User: The target is a pentapeptide repeat-containing protein from Nostocaceae.

Target sequence: MSQHLSSKELGELFFEIDSQPSLKLSELAKTAGLSLAEDYIGADLSDEDLSEDNLSNANFTGANLSNAKLHKTNLSGAILNNADLRNANLSDSNLSDTDLSNANLSGANLFHANLNNSNLKNANLRLR

Starting minibinder: SKEEKIKETRERYEKDAELILKILRHNLSRGHPLYSKEEIEEIKKEFDKSIDQKIEELKKKLEQ

Co-folded model of the target and the binder:
């Protein structure tokens, strides 16, 4: 079960994290008691900047990652089944061992992405 | 400029806070709540207070 912080405790912890130059989704998971395995299923992460984060083994089943910046992001082992990745920037990302089945990757930038052992069954890779 | 830095810093804090709130609301709506609707609104108020406090600290620092 995810750790539950009171609203006051979470507000105070947010203050400590705000001293960093940028927040990463992996850090927000820790801060808010969110689990990469459970709490991002179906989430709307469209247009978010998730570049250079470590999101290995995260569960993004059915998530909206359209237009997300995922440049140099570690997504190894992530579950992206049915994810919307339209026009996402996945350049130089690690997508090894991912489940991308039924994902929509149309328009995604996959330049230099590592797709070793990824499952792309029924993924949409059209340019439009 | 001092004014531009204050604006950019507030925008960054607000963007981070809204991402957390969006995910909390998403999990509430899909039946996996970490927090109730009422708790999420209180969290928003605490984030707003924390942002205001940090911005006031930044303004004081830049006025040296």
């Amino acid at each position: 079960m995810s750790q539950h912080l009171s609203s006051k405790e979470l507000g105070e912890l947010f203050f400590e994290i705000d001293s960093q130059p940028s927040l990463k989704l992996s850090e927000l998971a820790k801060t808010a008691g969110l689990s990469l395995a459970e709490d991002y299923i179906g989430a709307d992460l469209s247009d978010e900047d998730l570049s250079e984060d470590n999101l290995s083994n995260a569960n993004f089943t059915g998530a909206n990652l359209s237009n997300a910046k995922l440049h140099k992001t570690n997504l190894s082992g992530a579950i992206l089944n049915n994810a919307d990745l339209r026009n996402a920037n996945l350049s130089d990302s690690n997508l090894s061992d991912t489940d991308l089945s039924n994902a929509n990757l149309s328009g995604a930038n996959l330049f230099h992405a590592n797709l070793n052992n990824s499952n792309l069954k029924n993924a949409n890779l059209r340019l439009r | 400029s001092k004014e531009e830095k204050i604006k950019e810093t507030r925008e960054r804090y607000e963007k981070d806070a809204e991402l957390i709130l969006k995910i909390l609301r998403h999990n509430l709506s899909r039946g996996h709540p970490l927090y109730s609707k009422e708790e999420i609104e209180e969290i928003k108020k605490e984030f707003d207070k924390s942002i205001d406090q940090k911005i006031e600290e930044l303004k004081k620092k830049l006025e040296q």

Structures and outcomes here are computed, with a prediction rather than an assay deciding each verdict.

What happens when the binder takes Tyr13→Met, Ile23→Gln and Glu63→Ala?

Model: The calculation favors this variant, making it the current lead. In helix 1, Gln23 keeps isoleucine's packing against target Leu34 and Tyr40, and its amide adds a hydrogen bond to the target's Asp39 backbone. That may explain the gain, though no swap is isolated. Met13 only grazes target Phe14, and position 63 has no lasting contact.

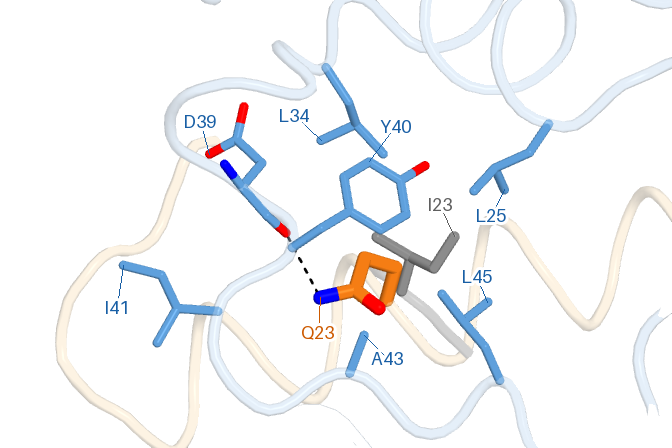
Ile23→Gln near target Leu34, Asp39 and Tyr40, with the old side chain gray, the new orange and target residues blue. The close-ups each come from a single predicted structure, whose polar contacts are dashed; the text goes by what most predictions agree on, which may be fewer bonds.

User: What about Leu34→Tyr with Glu39→Leu?

Model: It scores far below the current lead, with no reliable binding pose. The binder's loop residue Leu34 rests against target Ser2, Gln3 and His4, where tyrosine may be too bulky. Leucine also cannot make binder Glu39's hydrogen bond to that histidine.

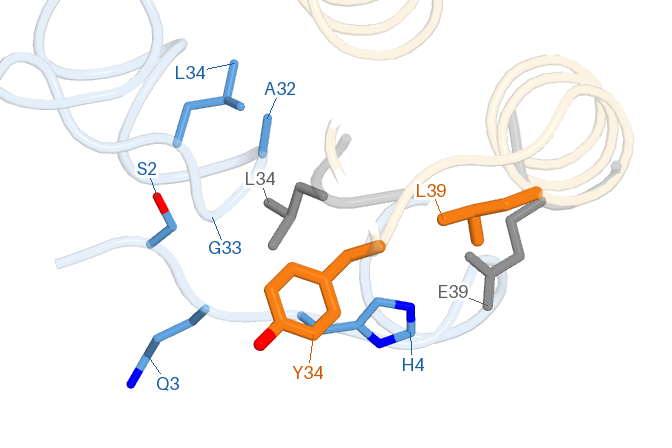
Leu34→Tyr and Glu39→Leu overlaid on the lead's pose, near target Ser2, Gln3 and His4.

User: And Asp16→Glu, Asn27→Tyr and Ile43→Val?

Model: They are strongly disfavored, and the model cannot place the binder confidently. Tyrosine may not fit where binder Asn27 bonds to the target's Asp39 backbone. Glu16 lengthens an acid beside nonpolar target Phe14 and Leu28, while Val43 offers less surface to target Ser7 and Leu10.

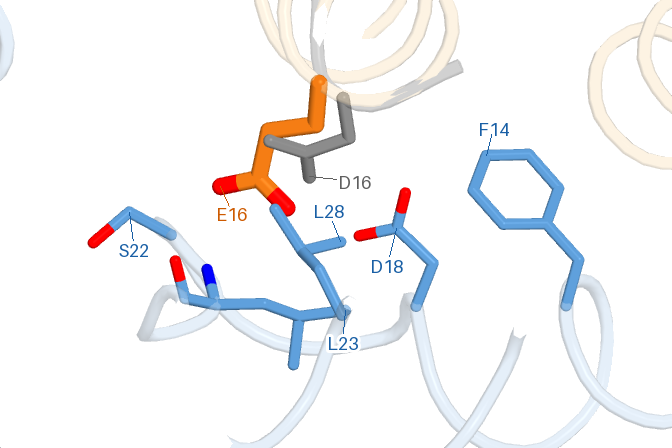
Asp16→Glu overlaid on the lead's pose, near target Phe14 and Leu28.

User: How do Leu24→Ala, Tyr35→Trp and Lys54→Ser fare?

Model: They are predicted to be highly deleterious, leaving the pose uncertain. Tryptophan lacks the hydroxyl of binder Tyr35, which bonds to the target backbone at Leu5 and Ala32. The shorter Ala24 and Ser54 probably lose contact with target Leu34 and Phe15, respectively.

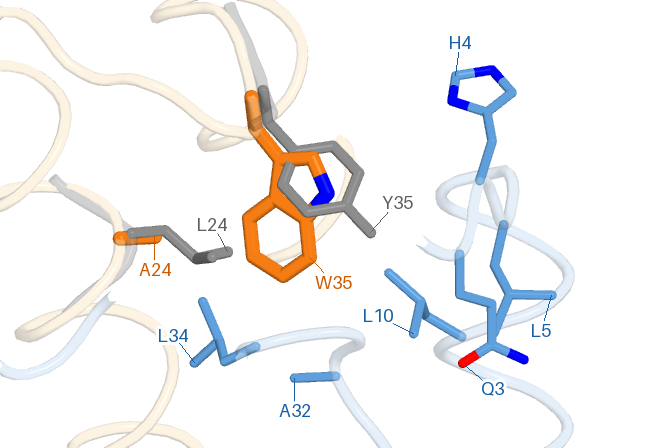
Tyr35→Trp and Leu24→Ala near target His4, Leu5, Ala32 and Leu34.

User: What do Gln23→Lys and Lys54→Pro do?

Model: The variant scores far lower and has no dependable pose. Lys23 would put a charge against target Leu34 and Tyr40. Pro54 could distort helix 2, and cannot make lysine's hydrogen bond to the target's Phe15 backbone.

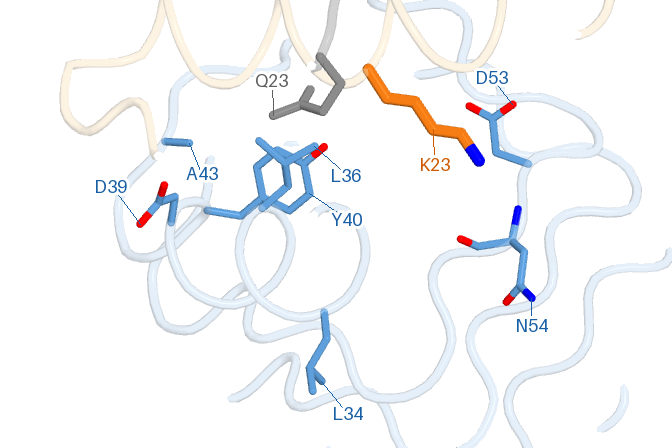
Gln23→Lys near target Leu34, Asp39 and Tyr40.

User: How about Arg12→Ser with Phe47→His?

Model: The calculation strongly disfavors them and settles on no clear pose. Binder Phe47 covers target Leu10, Gly11 and Phe14, a greasy patch probably less suited to polar histidine. Serine likely cannot reach the target's Gln20 backbone as binder Arg12 does.

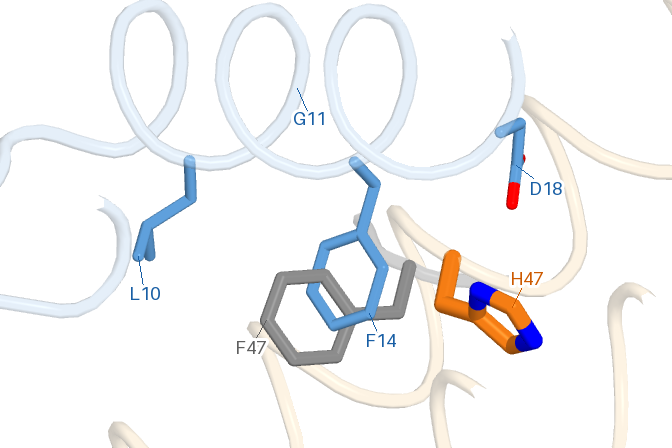
Phe47→His near target Leu10, Gly11 and Phe14.

User: And Ser50→Asn with Ile51→Trp?

Model: This scores far below the current lead, with the binder's placement unresolved. In helix 2, Ser50 bonds to the target's Gly11 backbone and Ile51 leans on target Phe14. Larger side chains may push the helices apart.

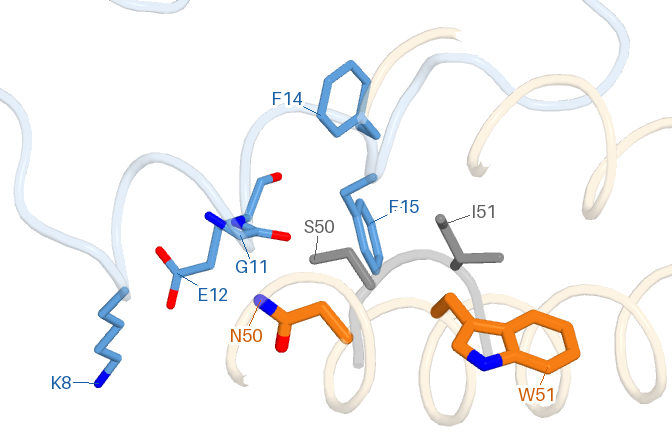
Ser50→Asn and Ile51→Trp near target Gly11, Phe14 and Phe15.

User: What comes of Arg12→Trp and Glu39→Pro?

Model: They are heavily disfavored, and no trustworthy pose emerges. Rigid tryptophan may not follow arginine's path along target Gln20, Pro21 and Ser22. Proline removes the side chain that bonds to target His4.

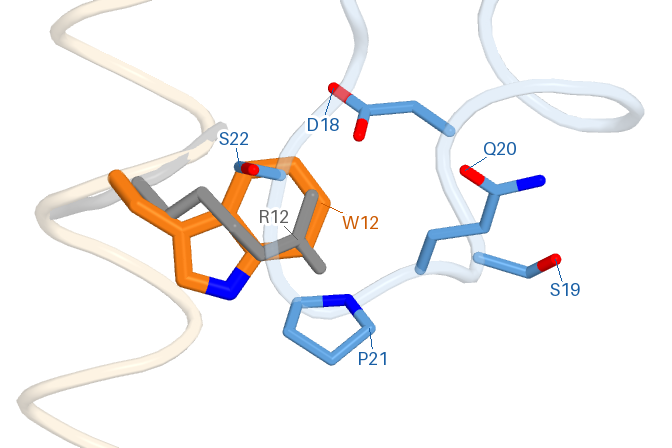
Arg12→Trp overlaid on the lead's pose, near target Gln20, Pro21 and Ser22.

User: What about Leu34→Ile with Glu42→Pro?

Model: The pair is predicted to be deleterious. Binder Ile34 keeps target Ser2 but trades Gln3 and His4 for target Leu34 and Asp39. In helix 2, Pro42 only brushes target Ser7, which glutamate packed against. Both may loosen the hold on the target's N-terminal stretch.

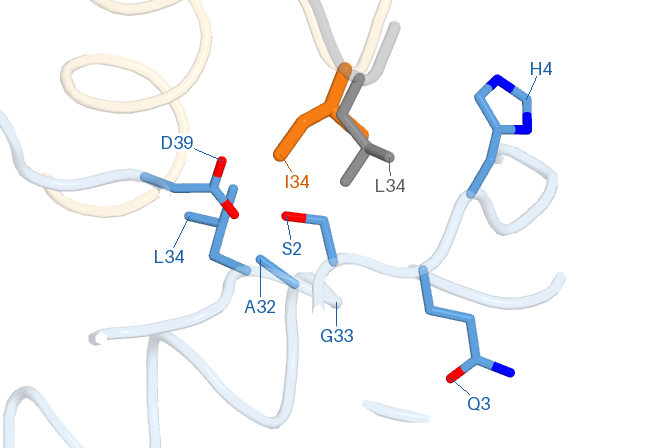
Leu34→Ile near target Ser2, His4, Leu34 and Asp39.

User: And Lys22→Phe with Arg30→Glu?

Model: They score far lower, without a credible pose. Binder Lys22 forms a salt bridge and a backbone hydrogen bond with target Asp44, and binder Arg30 bonds to the target's Glu38 backbone. Both donors disappear, and Glu30 may be repelled by this acidic loop.

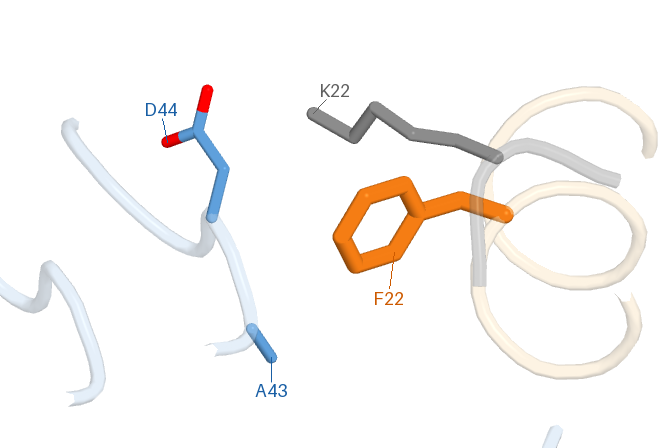
Lys22→Phe overlaid on the lead's pose, near target Ala43 and Asp44.

User: How do Arg12→Leu and Glu57→Tyr do?

Model: The calculation strongly disfavors them, leaving the pose in doubt. Leucine cannot bond to the target's Gln20 backbone, and Tyr57 adds bulk by target Phe15. Arginine may matter at 12, but each replacement comes with another swap.

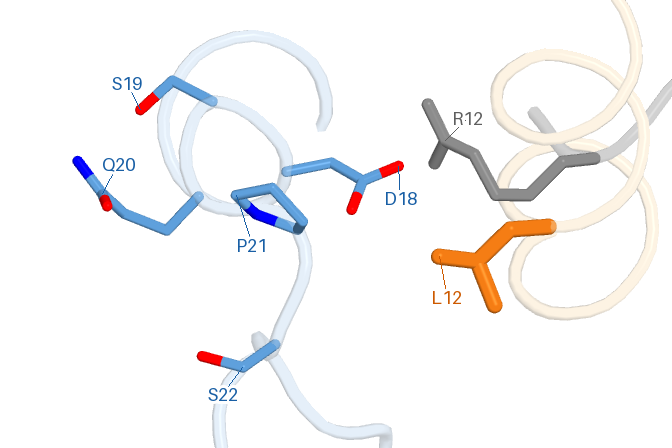
Arg12→Leu near target Gln20, Pro21 and Ser22.

User: What about Glu18→Arg with Leu24→Tyr?

Model: This variant scores far above the current lead and replaces it. Binder Leu24 touched only target Leu34. Tyr24 keeps that contact, lies against target Ala32 and hydrogen-bonds to its backbone, pairing a broad ring with a polar tip. Position 18 has no stable contact either way, so tyrosine is the likelier cause, although arginine's charge could help against this acidic target.

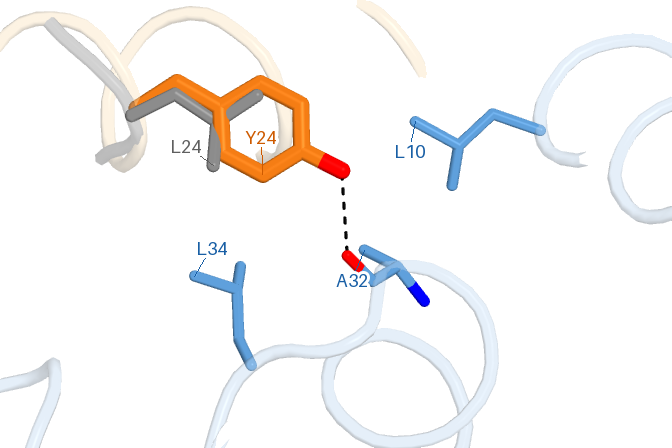
Leu24→Tyr near target Leu10, Ala32 and Leu34.

User: And Ile20→Glu, Leu34→Ile and Glu57→Gln?

Model: They are predicted to be highly deleterious, with no convincing pose. Binder Ile20 nestles among target Phe14, Leu28 and Ala32, where burying a charge is probably costly. The other swaps alter limited contacts with target His4 and Phe15.

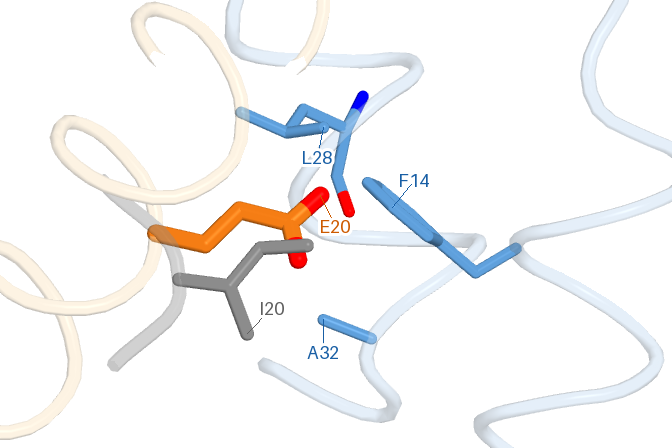
Ile20→Glu overlaid on the lead's pose, near target Phe14, Leu28 and Ala32.

User: What do Met13→Leu, Ile20→Phe and Ile43→Met do?

Model: They score far below the current lead, and the pose is unreliable. All stay hydrophobic, so shape may be the issue. Phenylalanine could overfill binder Ile20's pocket, while Leu13 and Met43 reshape the surfaces meeting target Phe14 and Leu10, respectively.

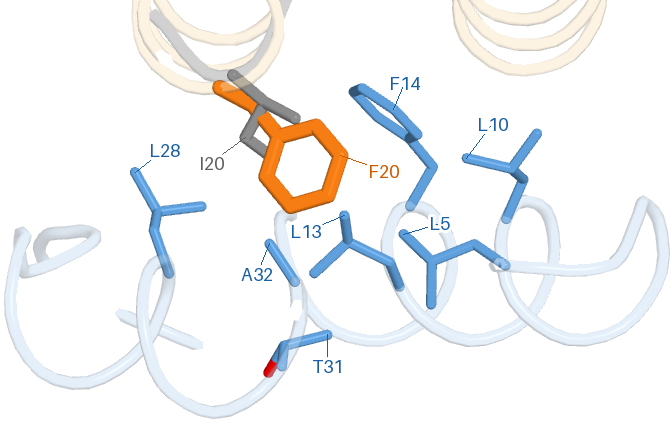
Ile20→Phe near target Phe14, Leu28 and Ala32.

User: How about Asp16→Ala with Asp52→Glu?

Model: They are predicted to be beneficial and join the current lead. Binder Asp16 lay against target Phe14 and Leu28, whereas Ala16 meets Phe14 and Leu23. A small, uncharged, helix-friendly residue plausibly suits that nonpolar surface, and binder Met13 now reaches target Ile17 and Asp18. Position 52 makes no persistent contact, though its contribution cannot be excluded.

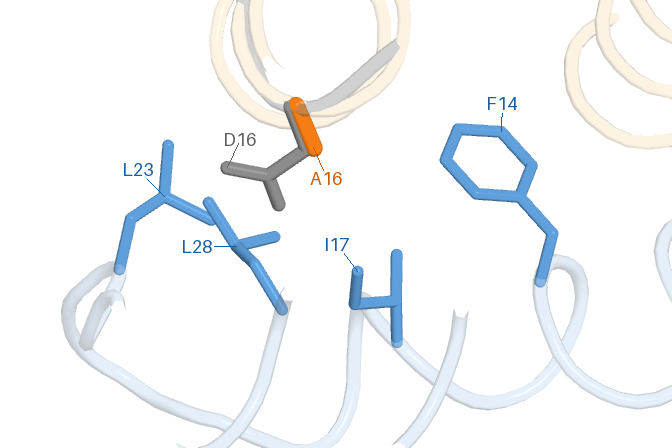
Asp16→Ala near target Phe14, Leu23 and Leu28.

User: And Thr9→Ile, Glu46→Asp and Ile51→Met?

Model: The calculation disfavors them. The shorter Asp46 loses glutamate's packing against target Ser7 and Lys8, and Met51 loses target Phe14, suggesting that helix 2 sits less snugly. Ile9 gives up only a faint touch on target Asp18.

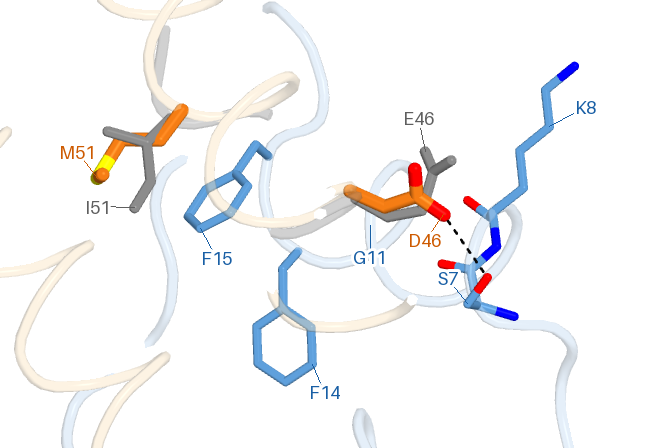
Glu46→Asp and Ile51→Met near target Ser7, Lys8 and Phe14.

User: What about Gln23→Ile with Tyr24→Ile?

Model: This variant scores far lower. Binder Ile23 still meets target Leu34 and Tyr40, but Ile24 scarcely reaches target Ala32 and Leu34. Their hydrogen bonds to the target's Asp39 and Ala32 backbones vanish, suggesting that hydrophobic contact alone serves less well here.

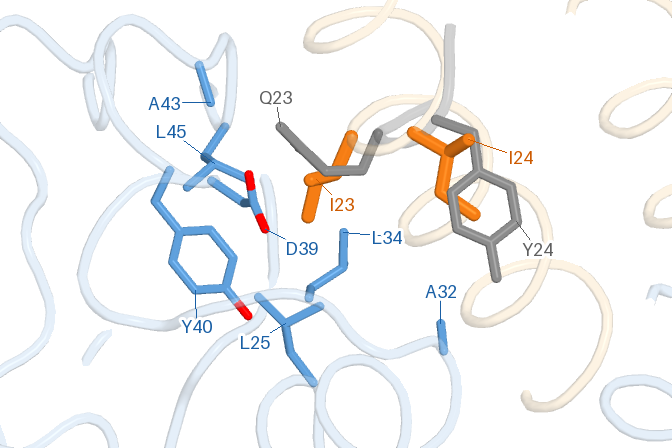
Gln23→Ile and Tyr24→Ile near target Ala32, Leu34, Asp39 and Tyr40.

User: And Lys22→Ser with Gln23→Trp?

Model: They are strongly disfavored. Binder Trp23 extends its packing to target Leu25 and Leu28, but both position 23 and binder Asn27 lose their bonds to the target's Asp39 backbone. Ser22 loses target Asp44 entirely. The added packing apparently cannot offset these losses.

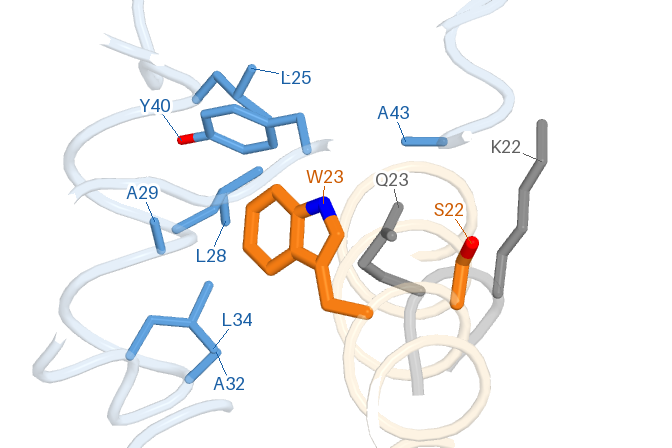
Gln23→Trp and Lys22→Ser near target Leu25, Leu28, Leu34 and Tyr40.

User: Which design comes out best?

Model: The one carrying Tyr13→Met, Asp16→Ala, Glu18→Arg, Ile23→Gln, Leu24→Tyr, Asp52→Glu and Glu63→Ala. It scores far above the start, with a confidently predicted interface.

Its sequence is: SKEEKIKETRERMEKAARLILKQYRHNLSRGHPLYSKEEIEEIKKEFDKSIEQKIEELKKKLAQ

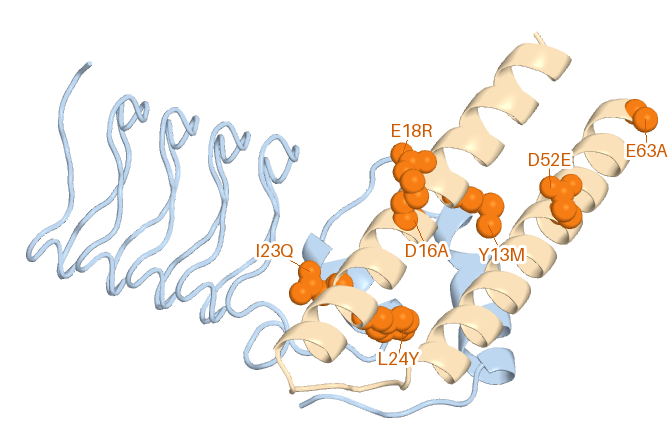
The final complex, with the target pale blue, the binder pale orange and changed side chains as orange spheres.

User: What does this target want from a binder?

Model: The predictions favor a fitted nonpolar core around target Phe14, Leu10 and Leu28, built from binder Met13, Ala16, Ile20, Ile43, Phe47 and Ile51. Beside it, they favor hydrogen bonds to the target backbone, from binder Gln23 and Asn27 to Asp39, Tyr24 to Ala32, Tyr35 to Leu5 and a small Ser50 to Gly11.

At the edges, they favor long, positive side chains, with binder Arg12 near target Asp18, and binder Lys22 and Arg30 along the acidic loop. Since swaps come in groups, individual preferences remain inferences, but the predictions argue against charge or extra bulk at binder position 20, acids at 16, prolines in helix 2, and trading hydrogen bonds for more hydrophobic surface.